# Designing a minibinder for phosphoribosylpyrophosphate synthetase

The target is a Flavobacteriales protein annotated as phosphoribosylpyrophosphate synthetase, possibly a single domain of it. Its binding site combines a helix, a partly hydrophobic strand surface and acidic loops.

Target sequence: MNTEEPINEPINYDTVTEAMEDLRKKGYDAQFTYEEEAGCLICKSPIMQLSPEHFRIDHVYRFEGITDPGDSMILYAVSSTDNKTKGTVLNAYGVDSDPRVSKLMAQLKPRH

Starting binder, 63 residues: PKKEIDEKYYKILDKLFKKFSSYKAIKKALNLVNEIEDPEEKKIYRKAFKKIEKKKKELRAKQ

Computed backbone of the complex, before any changes:
Amino acid sequence: MNTEEPINEPINYDTVTEAMEDLRKKGYDAQFTYEEEAGCLICKSPIMQLSPEHFRIDHVYRFEGITDPGDSMILYAVSSTDNKTKGTVLNAYGVDSDPRVSKLMAQLKPRH
Amino acid sequence: PKKEIDEKYYKILDKLFKKFSSYKAIKKALNLVNEIEDPEEKKIYRKAFKKIEKKKKELRAKQ
Repeated sequence: MNTEEPINEPINYDTVTEAMEDLRKKGYDAQFTYEEEAGCLICKSPIMQLSPEHFRIDHVYRFEGITDPGDSMILYAVSSTDNKTKGTVLNAYGVDSDPRVSKLMAQLKPRH
Repeated sequence: PKKEIDEKYYKILDKLFKKFSSYKAIKKALNLVNEIEDPEEKKIYRKAFKKIEKKKKELRAKQ
């Protein structure tokens, strides 16, 4: 593997916004957030649901908070099995963490 | 006008990152970017957003 960018799995980014910018350039432009009323992960623009059976995890990125638990985050890059939808899911650790997001993400399978 | 827009977004984002944890600030900033209709203005916002998070991370790494 002879490229200028380091290729390891997963790719490490310094900040969440750098990761999201790179992912957006690769087509991961939907943003999924957990909606309590619906009980699922939803993108609001355009409106669509992340169905665990129809999405796979392509990449996982971790960001460590040094002094604030609310600064520790995990970013998932996901894509639909029909390859028509790509997006991201952001979660936190500690007091801001939503275990329901973690549980839903655990239902997704890695892409072959 | 680009400089004025850049300064506006930088101030908004700086306040978010001072008031909230990074996670909450990022989520709020992502919701705001979706409300910007002008693609060129959106680019200016994303640039300010990346600059602010990088600055905050660099400052914390030096402490």

All structures and binding effects here are computed judgments of a modelled interface, not measurements.

Each variant is compared with the parent, the best design so far, and its edits carry forward only if it does better. Edited residues belong to the binder, mostly its second and third helices; the residues they touch belong to the target.

## Variant 1

Lys24 forms a salt bridge with Asp96, Leu30 packs against Met20 and Gln31, and Asn34 grazes Gln31. Do Lys24Gln, Leu30Gly and Asn34Met weaken predicted binding?

Result: Yes, it is predicted to be weaker. The bridge disappears and Gly30 only brushes Gln31. Glycine probably sacrifices both packing and helix stability.

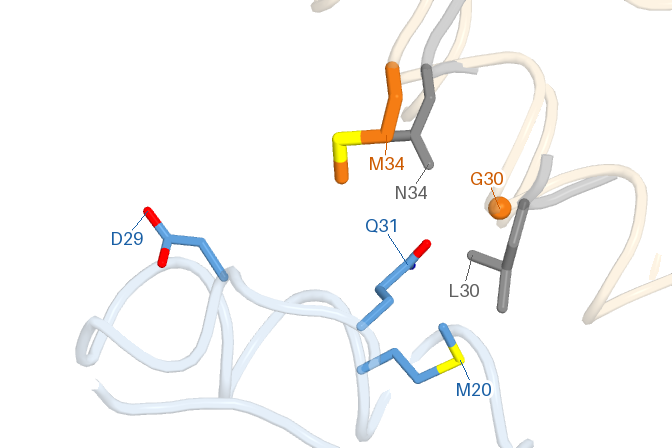
Leu30Gly and Asn34Met (old side chains gray, new orange) beside target Met20, Asp29 and Gln31 (blue). These views use one predicted model apiece and draw its polar contacts as dashes; a bond that most other predictions lack is treated as absent in the text.

## Variant 2

Arg46 lies against Arg24, Lys50 pairs with Glu21, and Glu53 hydrogen-bonds to Thr17 and the backbone of Val16 and Thr17. What would you expect from Arg46Glu, Lys50Asp and Glu53Gln?

Result: Probably weaker binding, by prediction. The new acids approach Glu21 and Glu18, suggesting repulsion, and Gln53 loses the backbone bonds.

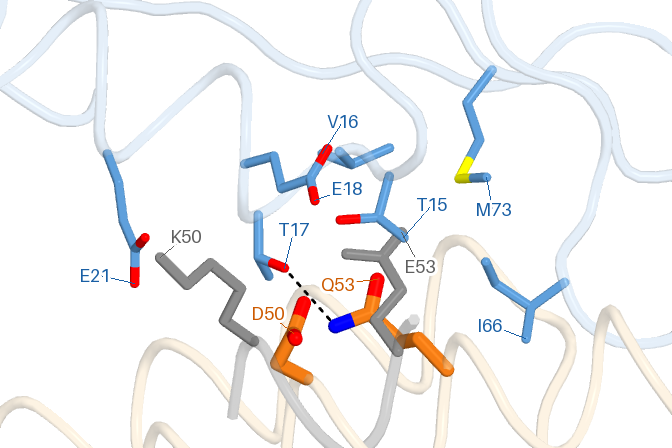
Glu53Gln and Lys50Asp near target Val16, Thr17, Glu18 and Glu21.

## Variant 3

Tyr23 packs against Met73, Leu90, Asn91, Ala92 and Asp96; Lys50 pairs with Glu21; Ala61 grazes Ile66. What follows from Tyr23Met, Lys50Arg and Ala61Phe?

Result: Decline, in predicted binding. Met23 keeps those neighbors but loses a backbone bond to Gly70, Arg50 keeps the bridge, and Phe61 finds no steady partner. A flexible chain may fill the space at 23 less well than a ring.

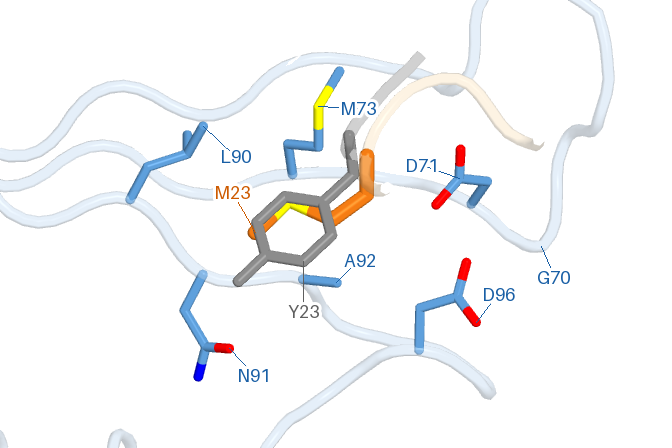
Tyr23Met among target Gly70, Met73, Leu90 and Asp96.

## Variant 4

Ser21 hydrogen-bonds to Asp96, Glu53 grips the Val16–Thr17 backbone, and Ala61 grazes Ile66. With Ser21Arg, Glu53Leu and Ala61Ile, would predicted binding stay the same?

Result: No, it is predicted to fall sharply. No reliable pose emerges, though leucine's inability to make the glutamate's hydrogen bonds is one plausible cause.

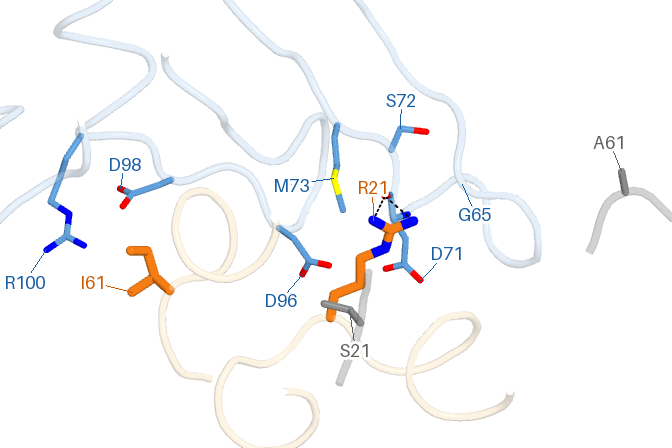
Ser21Arg and Ala61Ile with target Asp71, Met73 and Asp96.

## Variant 5

Lys24 pairs with Asp96, Ile26 rests on Val16, Met73 and Leu90, and Ala61 grazes Ile66. Is a variant with Lys24Met, Ile26Phe and Ala61Ser predicted to bind better or worse?

Result: Neither; it is modelled as about the same, so the parent stays. Phe26 also reaches Ile66, perhaps offsetting lost salt bridges at binder positions 24 and 60.

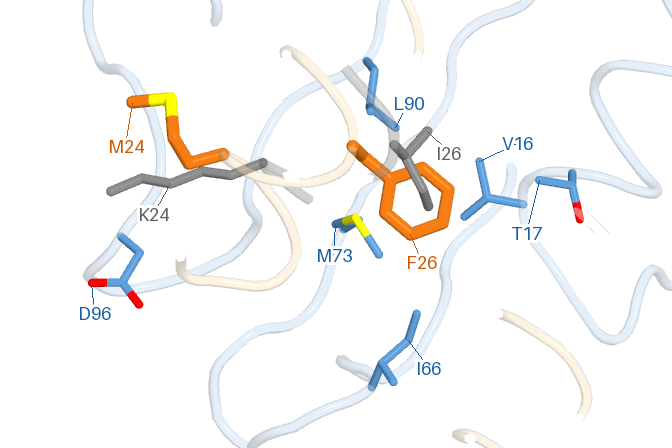
Ile26Phe and Lys24Met near target Val16, Ile66, Met73 and Asp96.

## Variant 6

Lys27 has no steady partner, Phe49 rests on Thr17, and Arg60 pairs with Asp71. Do Lys27Met, Phe49Leu and Arg60Lys weaken predicted binding?

Result: No, it is predicted to be stronger, and this becomes the parent. Met27 packs against Thr33 and Leu90, Leu49 stays on Thr17, and Lys60 bridges both Asp68 and Asp71. Added packing and charge pairing may both help, although binder Lys50 loses its bridge to Glu21.

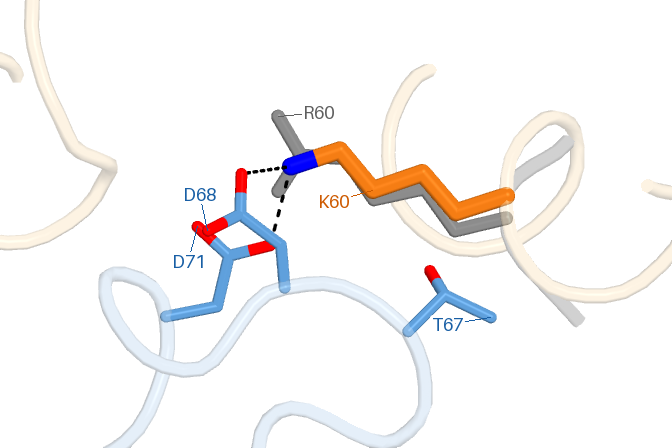
Arg60Lys beside target Thr67, Asp68 and Asp71.

## Variant 7

Leu30 touches Met20 and Gln31, Leu49 touches Thr17, Lys50 lies along Thr17, Glu18 and Glu21, and Lys60 pairs with Asp68 and Asp71. What would you expect from Leu30Ile, Leu49Ile, Lys50His and Lys60Ile?

Result: Probably weaker binding, by prediction. Ile30 and Ile49 keep their partners and His50 hydrogen-bonds to Thr17, but Ile60 cannot pair with the aspartates, a likely cost.

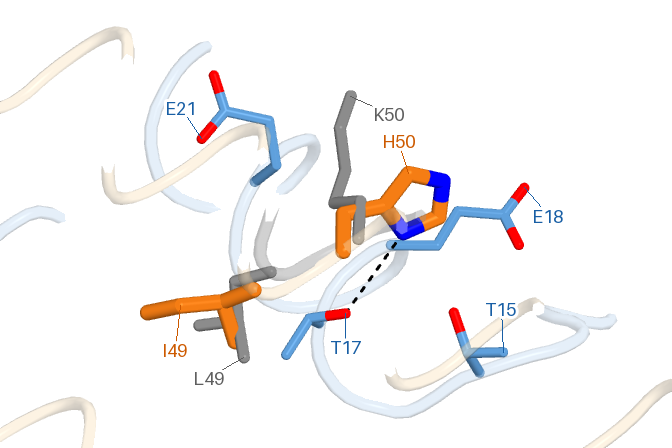
Lys50His and Leu49Ile near target Thr17, Glu18 and Glu21.

## Variant 8

Ser22 hydrogen-bonds to Asp71, Tyr23 sits among Met73, Leu90 and Ala92, Lys24 pairs with Asp96, and Lys50 lies along Thr17, Glu18 and Glu21. What follows from Ser22Thr, Tyr23Phe, Lys24Leu and Lys50Ile?

Result: Improvement, in predicted binding, making this the parent. Thr22 still bonds to Asp71 and now touches Met73. The other three keep their packing partners, and binder Lys54 gains a bridge to Glu18. Greater nonpolar burial may help, but no edit can be credited alone.

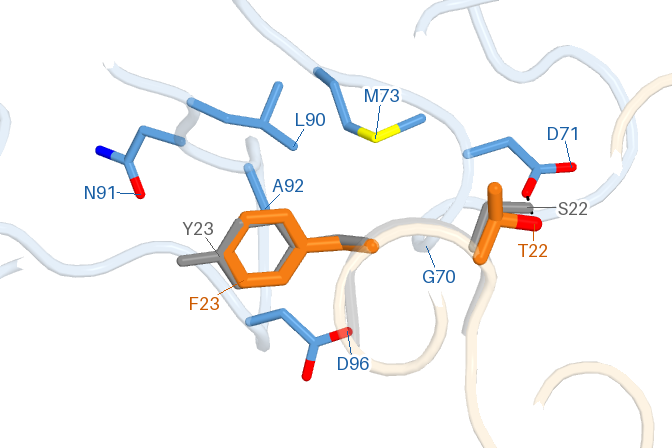
Tyr23Phe and Ser22Thr among target Asp71, Met73, Leu90 and Ala92.

## Variant 9

Leu24 touches Asp96, Leu49 touches Thr17, and Ile50 lies along Thr17, Glu18 and Glu21. With Leu24Val, Leu49Phe and Ile50Leu, would predicted binding stay the same?

Result: No, it is predicted to drop steeply. Val24 hardly reaches Asp96 and binder Ile26 leaves Thr17, but these small changes do not explain so large a fall.

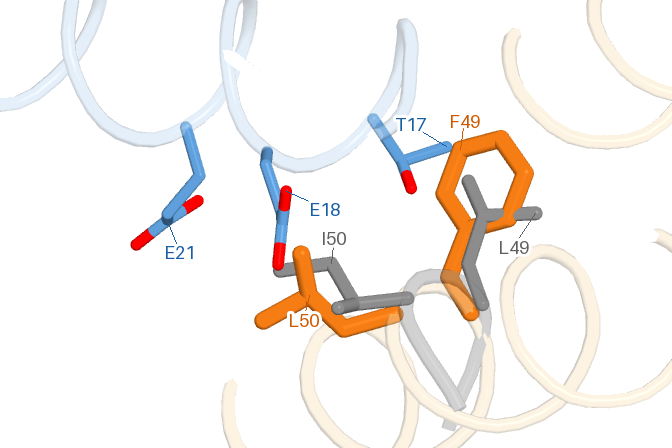
Ile50Leu and Leu49Phe beside target Thr17, Glu18 and Glu21.

## Variant 10

Ser21 bonds to Asp96, Arg46 lies against Arg24, Ile50 covers Thr17, Glu18 and Glu21, and Lys54 pairs with Glu18. Is a variant with Ser21Arg, Arg46Leu, Ile50Lys and Lys54Val predicted to bind better or worse?

Result: Worse than the parent, as modelled. Arg21 bridges to Asp96 and Lys50 to Glu21, but Leu46 and Val54 make only glancing contact. The new bridges apparently fail to compensate.

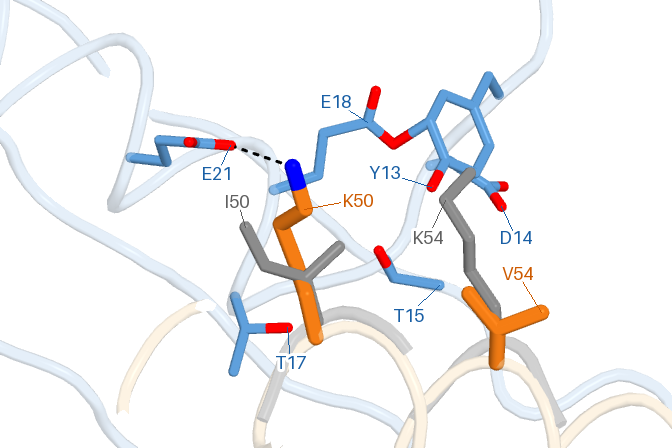
Ile50Lys and Lys54Val near target Thr15, Glu18 and Glu21.

## Variant 11

Phe23 fills the patch around Leu90, Leu30 touches Met20 and Gln31, Arg46 meets Arg24, and Lys54 pairs with Glu18. Do Phe23Met, Leu30Val, Arg46Gln and Lys54Arg weaken predicted binding?

Result: Yes, it is predicted to be much weaker. Met23 retreats to Asp71 and Met73, and binder Ser21 and Leu24 release Asp96. The ring may hold this region in place.

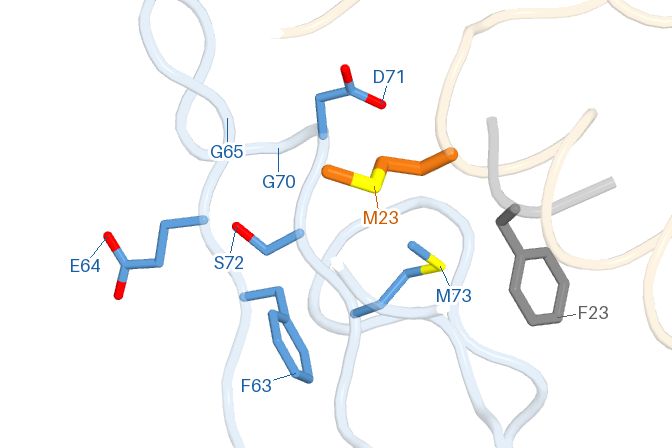
Phe23Met near target Gly70, Asp71 and Met73.

## Variant 12

Leu24 touches Asp96, Arg46 meets Arg24, Ile50 covers Thr17, Glu18 and Glu21, and Glu53 grips the Val16–Thr17 backbone. What would you expect from Leu24Ile, Arg46Asn, Ile50Thr and Glu53Leu?

Result: Probably much weaker binding, by prediction. Thr50 bonds to Thr17, but Leu53 makes no hydrogen bonds and binder Ile26 leaves Val16 and Thr17. Losing the glutamate likely loosens this area.

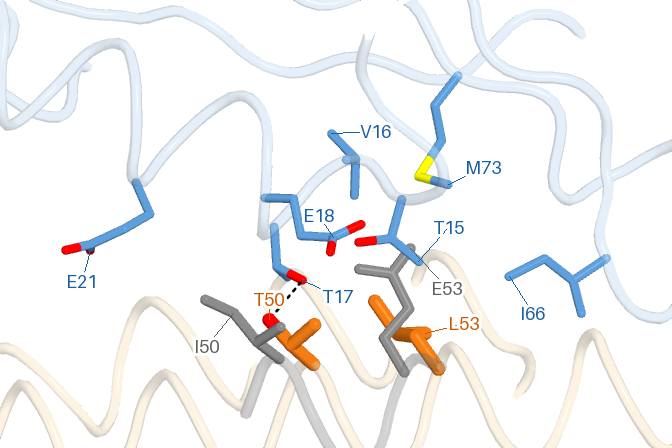
Glu53Leu and Ile50Thr near target Thr15, Val16, Thr17 and Glu18.

## Variant 13

Ser21 bonds to Asp96, Phe23 fills the Leu90 patch, Val33 has no steady partner, and Lys60 pairs with Asp68 and Asp71. What follows from Ser21Lys, Phe23Met, Val33Asn and Lys60Asn?

Result: Decline, a large one in predicted binding. Lys21 and Met23 both lose Asp96, and Asn60 forms no bridges, probably leaving the acidic loops poorly held.

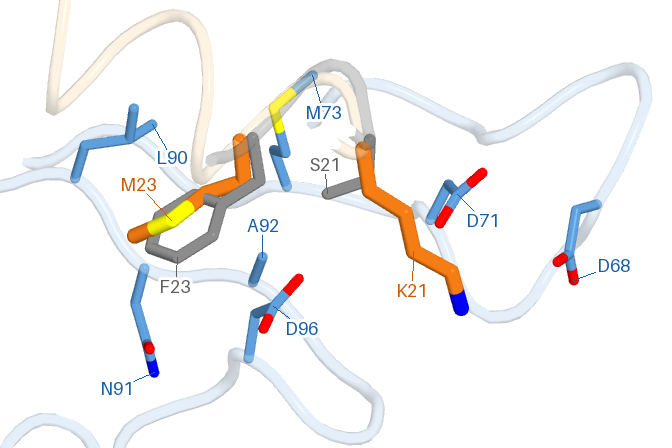
Phe23Met and Ser21Lys near target Asp68, Asp71, Leu90 and Asp96.

## Variant 14

Ile26 rests on Val16, Thr17, Met73 and Leu90, Ile50 covers Thr17, Glu18 and Glu21, and Lys60 pairs with Asp68 and Asp71. With Ile26Leu, Ile50Met and Lys60Arg, would predicted binding stay the same?

Result: No, it is predicted to decrease. Met50 and Arg60 keep their partners, but Leu26 loses Thr17, binder Met27 loses Thr33 and binder Leu30 loses Gln31. The second helix may sit less snugly.

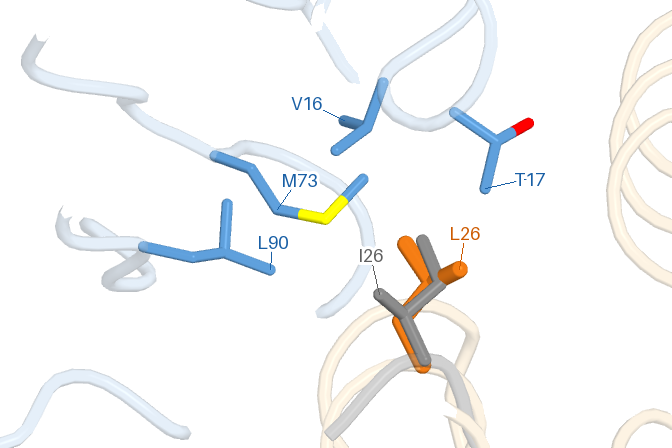
Ile26Leu among target Val16, Thr17, Met73 and Leu90.

## Variant 15

Phe23 fills the Leu90 patch, Leu30 touches Met20 and Gln31, Val33 has no steady partner, and Glu53 grips the Val16–Thr17 backbone. Is a variant with Phe23Tyr, Leu30His, Val33Thr and Glu53Asp predicted to bind better or worse?

Result: Far worse, as modelled. Tyr23 keeps its neighbors and His30 bonds to Gln31, but Asp53 misses Val16, perhaps being too short. Binder Ile26 also leaves Val16 and Met73.

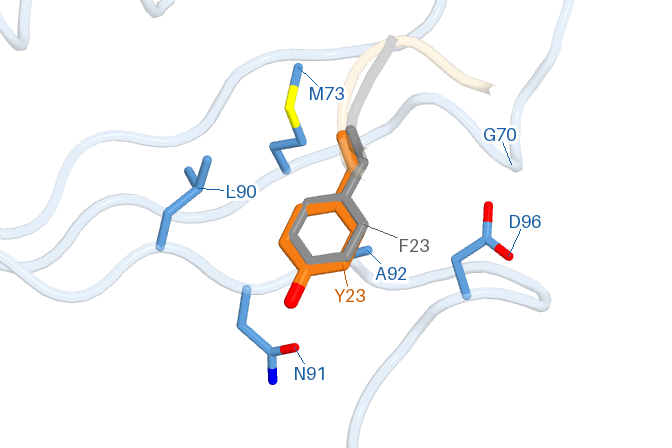
Phe23Tyr among target Met73, Leu90, Ala92 and Asp96.

## Variant 16

Phe23 fills the Leu90 patch, Leu30 touches Met20 and Gln31, Asn34 has no steady partner, and Leu49 touches Thr17. Do Phe23Val, Leu30Met, Asn34Leu and Leu49Asp weaken predicted binding?

Result: Yes, it is predicted to be far weaker, and its placement is uncertain. Shrinking position 23 and adding an acid near an acidic helix are both plausible causes.

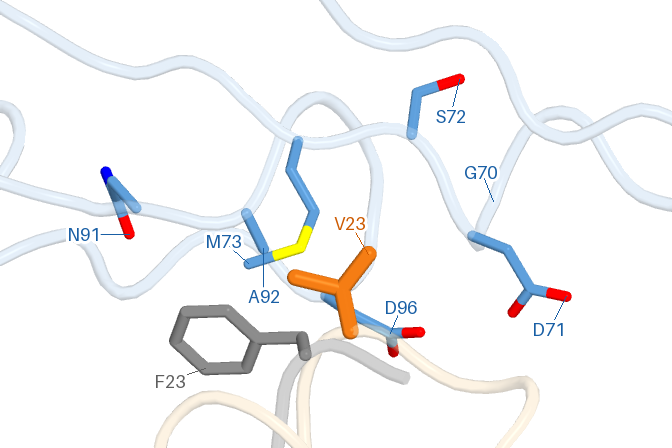
Phe23Val near target Met73, Asn91, Ala92 and Asp96.

## Variant 17

Ser21 bonds to Asp96, Phe23 fills the Leu90 patch, and Glu53 grips the Val16–Thr17 backbone. What would you expect from Ser21Lys, Phe23Leu and Glu53Gln?

Result: Probably much weaker binding, by prediction. Lys21 bridges to Asp96, but Gln53 loses the backbone bonds, and binder Ile26 and Met27 leave Leu90. Both helices seem less well seated.

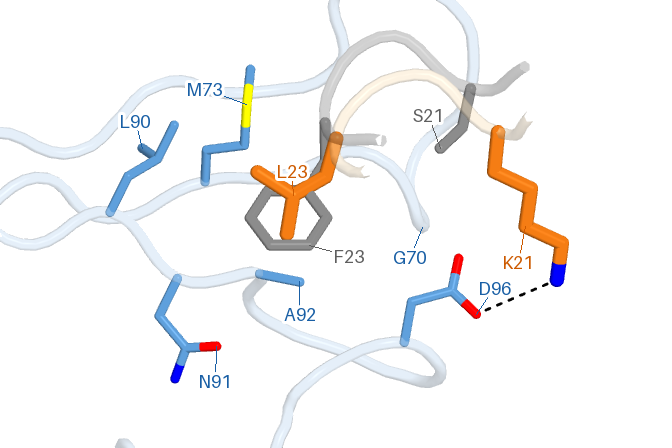
Phe23Leu and Ser21Lys near target Met73, Leu90 and Asp96.

## Variant 18

Phe23 fills the Leu90 patch, Leu24 touches Asp96, and Glu53 grips the Val16–Thr17 backbone. What follows from Phe23Ser, Leu24Ala and Glu53Met?

Result: Decline, a steep one in predicted binding. Ser23 bonds to Asp71 and Asp96 but abandons Leu90, Asn91 and Ala92. Ala24 loses contact and Met53 makes no hydrogen bonds. The new polar contacts seem poor compensation.

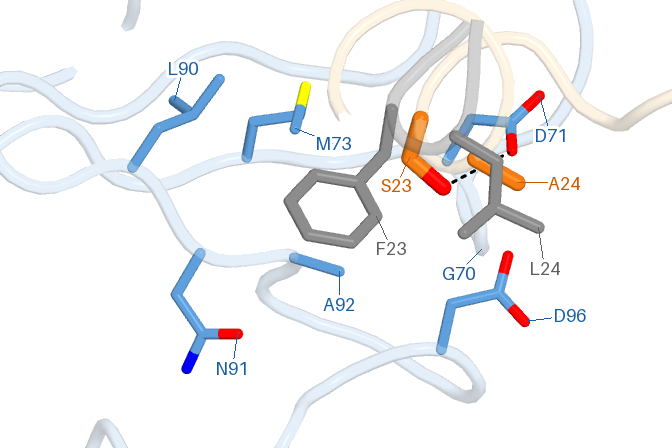
Phe23Ser and Leu24Ala near target Asp71, Met73, Leu90 and Asp96.

## Variant 19

Arg46 meets Arg24, Leu49 touches Thr17, Ile50 covers Thr17, Glu18 and Glu21, and Lys54 pairs with Glu18. With Arg46Ala, Leu49Asn, Ile50Lys and Lys54Tyr, would predicted binding stay the same?

Result: No, it is predicted to fall greatly. With no dependable pose, lost nonpolar cover over Thr17 is only a possible reason.

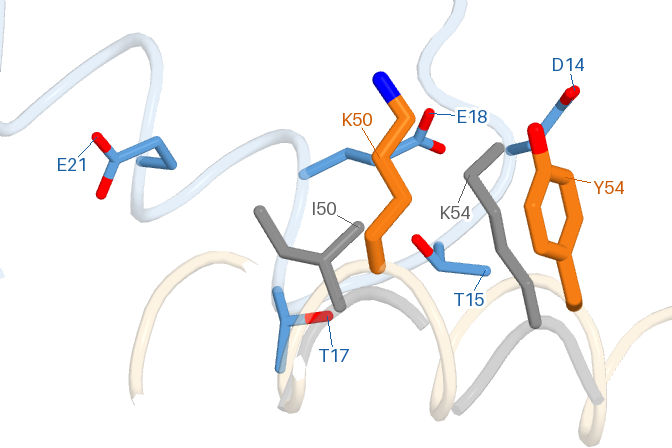
Ile50Lys and Lys54Tyr, overlaid on the parent's pose, near target Thr17, Glu18 and Glu21.

## The best design

Variant 8 is best overall, with a confidently modelled interface and far stronger predicted binding than the start. It carries Ser22Thr, Tyr23Phe, Lys24Leu, Lys27Met, Phe49Leu, Lys50Ile and Arg60Lys.

Final sequence: PKKEIDEKYYKILDKLFKKFSTFLAIMKALNLVNEIEDPEEKKIYRKALIKIEKKKKELKAKQ

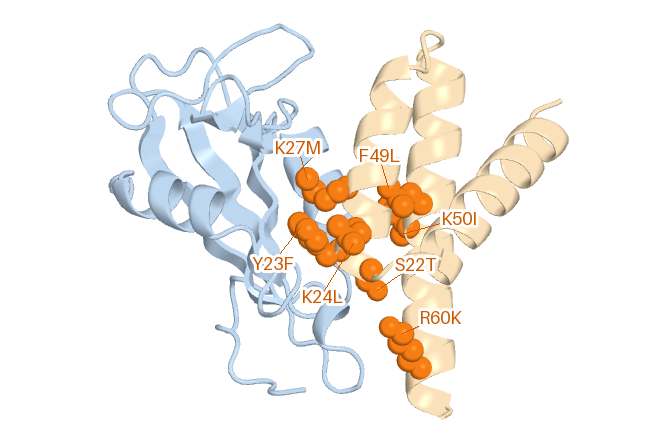
The final complex, with target pale blue, binder pale orange and side chains changed from the start as orange spheres.

## What this target wants

Because edits came in groups, these preferences are inferences. On the binder's second helix, the predictions favor an aromatic ring at 23 against target Met73, Leu90 and Ala92, with hydrophobic support from Ile26, Met27 and Leu30. Small hydroxyl side chains at 21 and 22 suit target Asp96 and Asp71, and leucine at 24 also packs against Asp96.

On the third helix, they favor glutamate at 53 to hydrogen-bond to the target's Val16–Thr17 backbone, with Leu49 and Ile50 covering Thr17. Lysines at 54 and 60 pair with target Glu18 and with Asp68 and Asp71, while Lys57 bonds to the backbone of Asp14.

The predictions argue against removing the ring at 23, replacing Glu53, losing the positive charge at 60, or placing acids near target Glu18 and Glu21.